The surface covered by this nanobody lies on a bacterial Cys-tRNA(Pro)/Cys-tRNA(Cys) deacylase, where short helices and loops surround a strand near the end of the chain.

Target sequence: MKDKKTHRTNATRILDGLGIKYEVLEYEVDESDLGAENVALKLGLSVSQTMKTIVLKGDKSGFFVCCLGGHREIDMKKLPEVTGDRDIETVPAERLQTLTGYVRGGVSPLGMKKKLRILVDSQILNEDSVSMSAGKRGLQLWLRPSDLVSATEGQVASFSKEKH

Starting nanobody: QVQLQESGGGLVQAGGSLKLSCTASGLTGKLHFMGWFRQIARKKREFVASIDFSSGSINYLDSVKGRFIISRDDAKNTLYLQMNSLKPEDTAVYYCAALVTGPGALSRPGEEYWGQGTQVTVSS

Modelled complex:
């Protein structure tokens, strides 16, 4: 039973307003494993198609957001060169809701409480479609990576590395 | 109506150089991004190099950094990829890609364009 009101989020409102096509994908939340690999498994998607949205703080940049495929990790040696920072740290979970309006496992790069700089990893452009959080645990938005970049007004950059 | 035309591919011995070109025509919106991707046989395309036009940021795949140089000629709407110190593992079809966004404050869905590809073959 997919009620339009149940699937309406800040992210879907932005996409609707831009005329961007997307699908809503529902999955059963596993509170013991909120990671993109488990989300991909539950949705029957490749991990490379399942995006992570990570909020960070740079000593010069302030708060910013990285969006990348679930099969990769942020290269902490490369990212400071992209942002112009000397030091970058992850944002503690207790600060996410105040900064973004979202909770861990439900952070969308769209519709955040405050407008933050968004970096989108260039590797995602290799995918025909990707999923990102709708801003609510258990809901993903399925769309073209070019539409993700357009909707977020994101800077495309290379800042990821393969997981070991 | 946007069209991307690649050129400059060919056969070269290891250690050699090639310069790829990609000319964009029919632009009706703002270029957000242009880049090079490559298709190694039976693999997914992989990112090679790009320019983000909003920031001017240039990015490279780690394995080509220092060997490949991306550049542009804004007057000709042309993107270049100078490929030096070529290795057999660089053998691929190279594609130019562009992301075009709508004008002004009324953003529209992103428009993604790809060229037909140009073959680069590096013999050992």

Residues are numbered sequentially along each chain, not by an antibody scheme. Every structure and every statement about binding comes from computation, not measurement.

At the start, the binder's CDR1 rested on target L125, V149 and V156, and its CDR2 lay along the target strand from Q155 to A157. CDR3 covered target R144 to S150, while framework residues reached target K78, S122 and N126.

Trial 1 combined D52L in CDR2 with T101N and S107N in CDR3, and was predicted to bind worse than the starting design. Binder D52 had hydrogen-bonded to the backbone of target V156, which a leucine side chain cannot do. That is a plausible cause, but the variant had no reliable pose and three replacements shared the result.

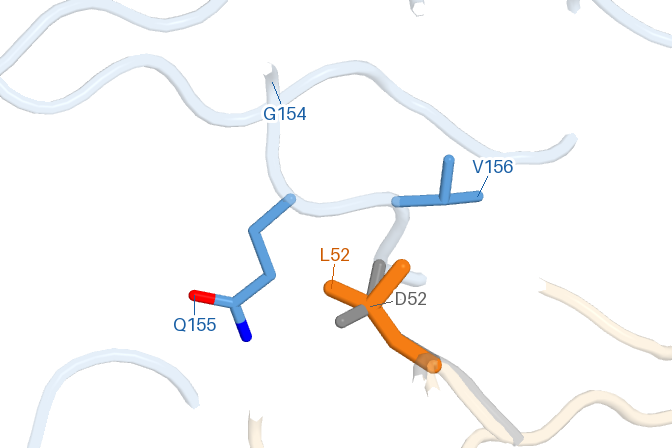
D52L near target G154, Q155 and V156, laid onto the earlier pose, with the old side chain gray, the new one orange and target residues blue. The close-ups each come from a single predicted structure, whose polar contacts are dashed; only those that persist from model to model count as bonds in the text.

In trial 2, the CDR3 replacements R108L and E112Y were predicted to impair binding. Binder R108 had bonded through its backbone to target S150, and binder E112 had rested against target S146. Two charges were removed and a bulky ring added, but without a dependable model their effects could not be separated.

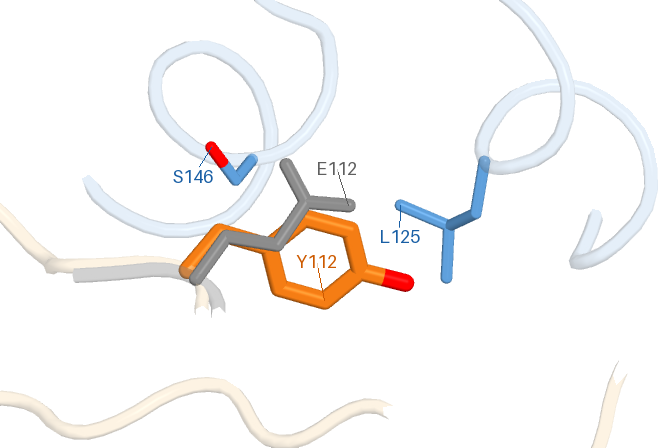
E112Y beside target L125 and S146.

Trial 3 introduced A105P and P109T, both in CDR3. The variant was predicted to bind far better and became the running best. Binder position 105 made no lasting contact before or after, and T109 only brushed target I20, against which the proline had packed. The gains lay elsewhere: binder R108 packed against target L18, binder S57 hydrogen-bonded to target Q155, and the backbone of binder Y60 bonded to target K78. Since proline restricts the backbone, relocating it may have let the loop settle more favorably.

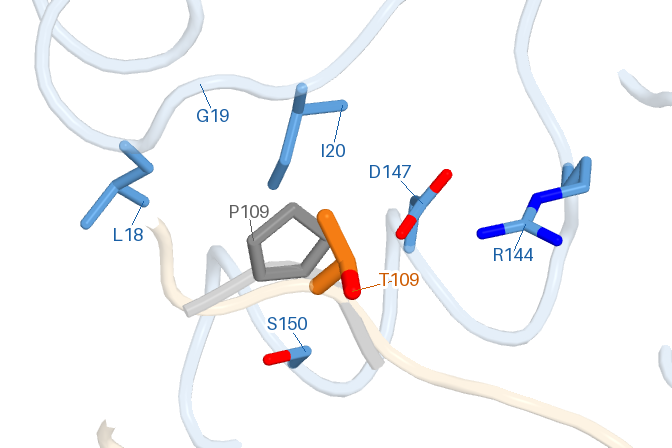
P109T among target L18, G19, I20, R144, D147 and S150.

Trial 4 brought together H32N in CDR1, N59K in CDR2 and S107Y in CDR3, and was predicted to bind far worse than the running best. Binder H32 and N59 had both combined packing with a hydrogen bond to the target backbone, at G154 and S158 respectively. Binder S107 had only grazed target L18. No trustworthy pose emerged, though disturbing both ends of the target strand may have been costly.

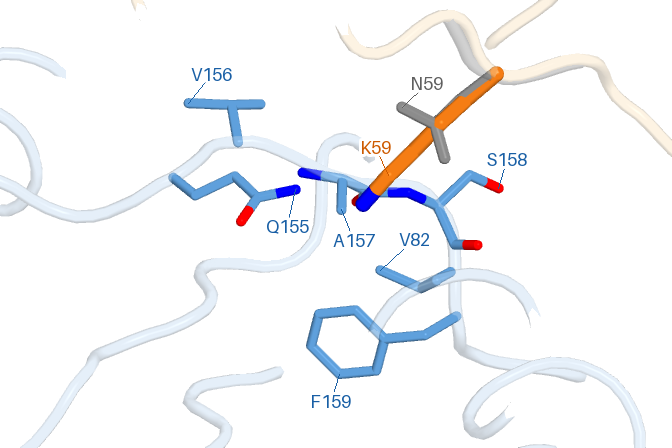
N59K laid onto the earlier pose, with target V82 and Q155 to F159.

With F33G in CDR1 and S57Q in CDR2, trial 5 was also predicted to bind far worse. The ring of binder F33 had covered target L125 and V156, and binder S57 had bonded to target Q155. Glycine offers no side chain to cover these hydrophobic residues, a likely problem, although the pose was too uncertain to confirm it.

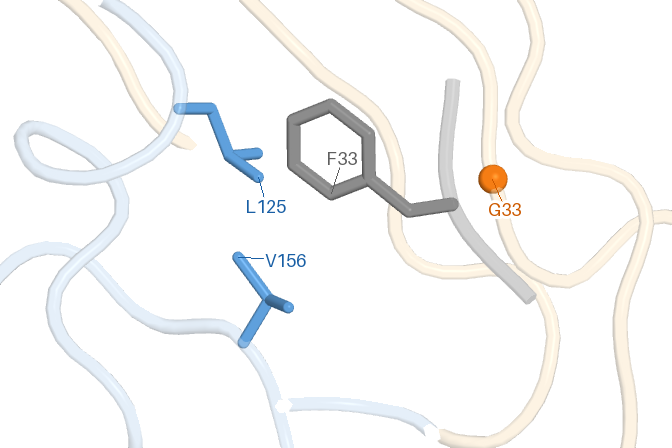
F33G opposite target L125 and V156.

Trial 6 made a single CDR2 replacement, S55Y, which was predicted to impair binding greatly. The tyrosine still packed against target Q155 but lost the serine's hydrogen bond, and binder E112 lost its contact with target L125. Tyrosine also has a hydroxyl, but probably holds it too far from the backbone to make the same bond.

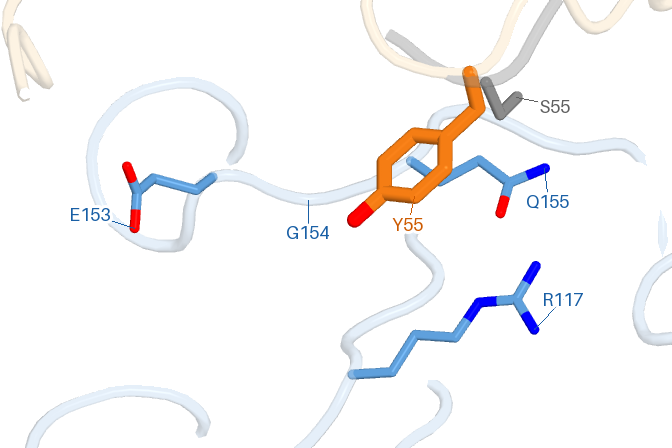
S55Y with target R117, E153, G154 and Q155.

E112I in CDR3, the only replacement in trial 7, was predicted to improve binding and was carried forward. The glutamate had packed against target L125, and the isoleucine reached both L125 and S146. A compact hydrocarbon side chain presumably suited the neighboring leucine better than a carboxylate, which is costly to take out of water.

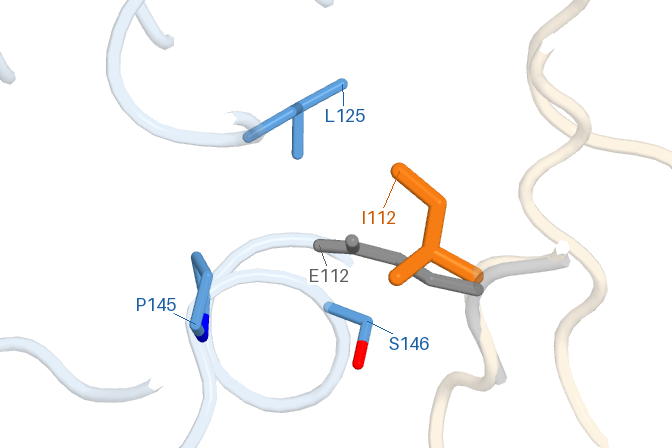
E112I beside target L125, P145 and S146.

Trial 8 added N59Y in CDR2 and T101I and G102S in CDR3. The result was predicted to bind better and became the running best. Binder Y59 gave up the asparagine's bond to the backbone of target S158, but kept its packing on A157 and S158, reached V82 and hydrogen-bonded to Q155. Binder I101 rested on target S150 as the threonine had, and position 102 still made no stable contact. Binder S57 lost its bond to target Q155, and binder I112 its packing on target S146. The tyrosine's wider reach is an appealing explanation, though it was not tested alone.

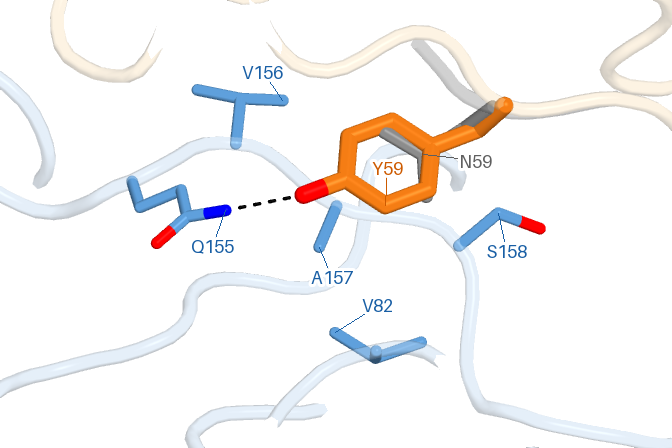
N59Y with target V82 and Q155 to S158.

In trial 9, F33K in CDR1 and R108N in CDR3 were predicted to impair binding severely. By now, binder R108 packed and bonded with target L18, bonded to the backbones of target S150 and A151, and formed a salt bridge with target E153. Asparagine lacks that reach and charge, while lysine at binder position 33 would bring a charge toward target L125 and V156. The model gave no credible pose, and either could have been responsible.

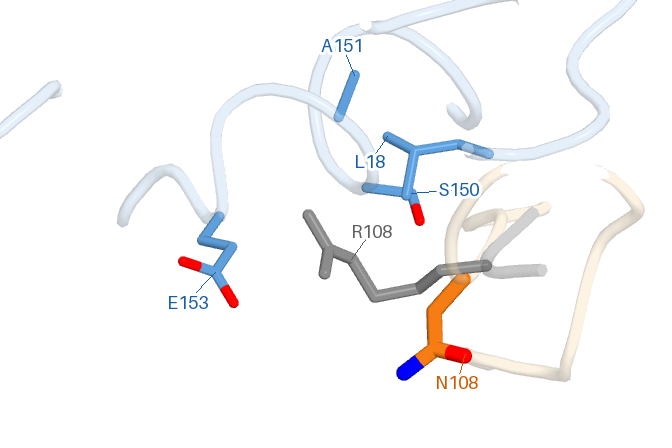
R108N laid onto the earlier pose, with target L18, S150, A151 and E153.

Trial 10 changed only L99D, at the base of CDR3, and the variant was predicted to bind far worse. The binder's leucine had packed against target L125, S146 and V149. The variant could not be placed reliably, but burying a short, charged side chain on this largely hydrophobic patch would be expected to cost much and return little.

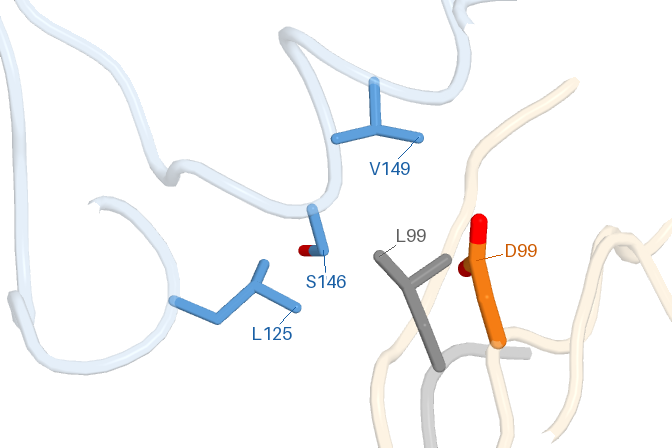
L99D facing target L125, S146 and V149.

Trial 11 paired F33L in CDR1 with S55N in CDR2, and was predicted to bind worse. Binder L33 kept target V156 but no longer reached L125, which binder F37 now contacted. Binder N55 made only faint contact with target Q155, without the hydrogen bond. Binder H32 also lost target V149, and binder D52 lost target Q155 and V156. Even these conservative replacements seem to have loosened the fit along the strand.

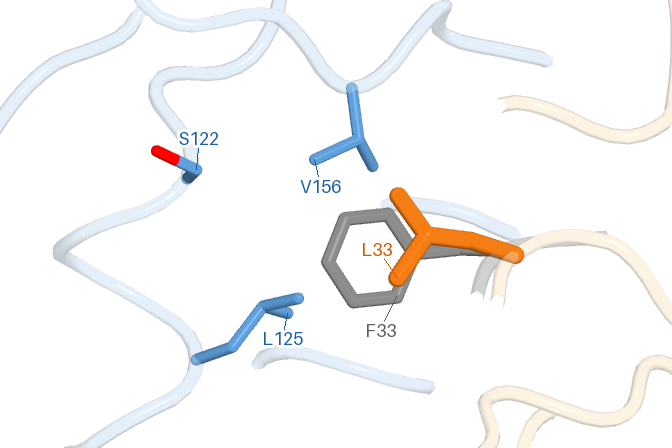
F33L with target S122, L125 and V156.

In trial 12, E111H in CDR3 was predicted to leave binding about the same, and was not kept. A salt bridge to target R144 became a hydrogen bond to the same residue, suggesting that a polar partner could serve here without a negative charge.

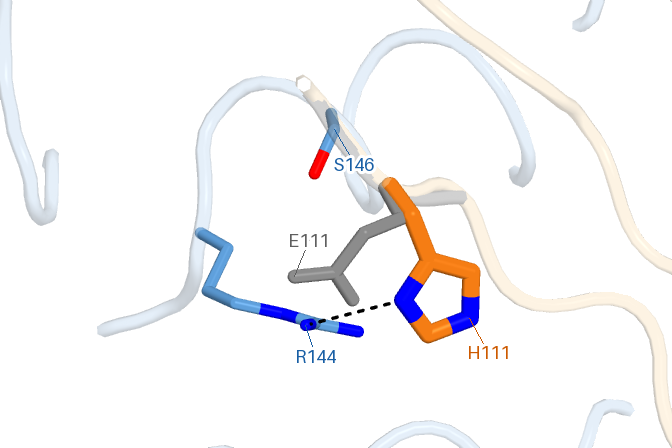
E111H near target R144 and S146.

Trial 13 combined S57V and Y59R in CDR2 with L106I in CDR3, and was predicted to bind far worse. Binder S57 had only lightly touched target Q155, and binder L106 had skimmed target G17 to G19. Losing the ring of binder Y59 from target V82 and A157 is therefore the leading suspect, although no convincing pose was available to check this.

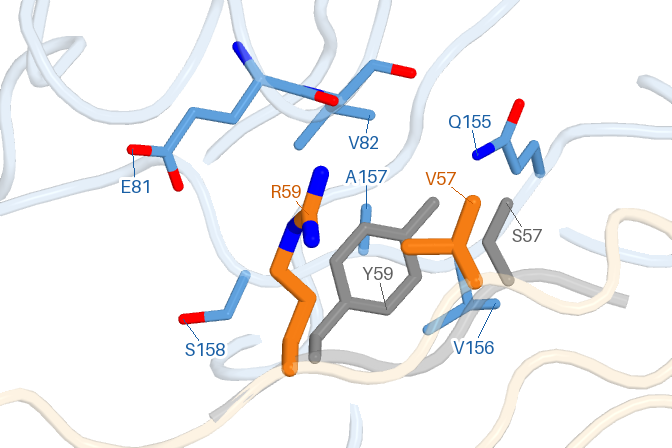
Y59R and S57V with target E81, V82 and Q155 to S158.

For trial 14, S54T in CDR2 and I112V in CDR3 gave essentially no predicted change in binding, so the running best stood. Binder position 54 remained at the fringe of target Q155. Binder V112 packed on target S146, which the isoleucine had by then only brushed. Binder F33 gained target S122, while binder S55 lost its packing on target Q155. These small shifts may have offset one another.

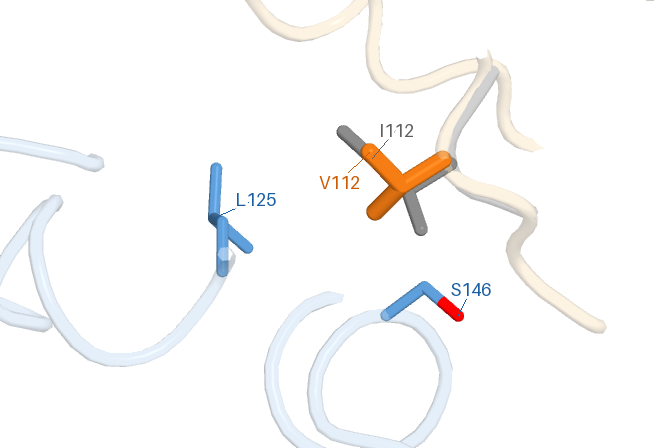
I112V beside target L125 and S146.

Trial 15 made D52S and Y59F in CDR2 and L99F in CDR3, which together were predicted to impair binding greatly. Binder S52 lost the bond to the backbone of target V156. Binder F59 gained packing on target L119 but, lacking a hydroxyl, could not bond to Q155. Binder F99 traded target L125 for S150, while binder F33 also lost L125 and binder H32 lost target V149. New packing elsewhere apparently did not make up for these losses.

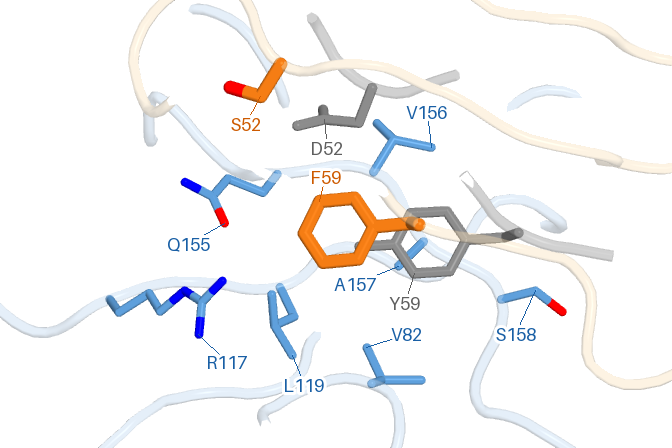
Y59F and D52S with target V82, R117, L119 and Q155 to S158.

The best design overall came from trial 8 and carried N59Y, T101I, G102S, A105P, P109T and E112I. It had a confidently modelled interface and was predicted to bind far better than the start.

Final nanobody: QVQLQESGGGLVQAGGSLKLSCTASGLTGKLHFMGWFRQIARKKREFVASIDFSSGSIYYLDSVKGRFIISRDDAKNTLYLQMNSLKPEDTAVYYCAALVISPGPLSRTGEIYWGQGTQVTVSS

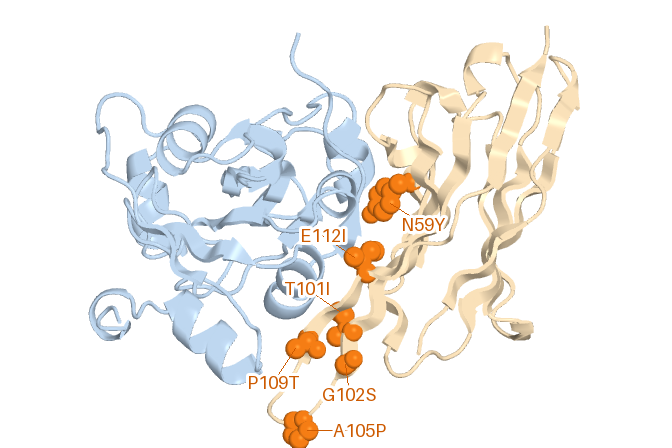
The whole final complex, with the target pale blue, the binder pale orange and side chains that differ from the start as orange spheres.

On this target, the predictions favored hydrophobic cover for L125, V149 and V156, supplied by binder F33 and L99, with isoleucine or perhaps valine at binder position 112. Along the target strand they favored well-placed hydrogen bonds: binder H32 and D52 to the backbone, and a small S55 and an aromatic Y59 to target Q155. In CDR3 they favored the P105 and T109 pair, a long, positive R108 reaching target L18 and E153, and a polar partner at position 111 for target R144.

The clearest things to avoid were a negative charge at binder position 99 and a bulky ring at 55, each predicted to be very damaging alone. Replacing binder H32, F33, D52, Y59 or R108 also went with worse predicted binding, but always alongside other replacements, so their individual importance remains an inference.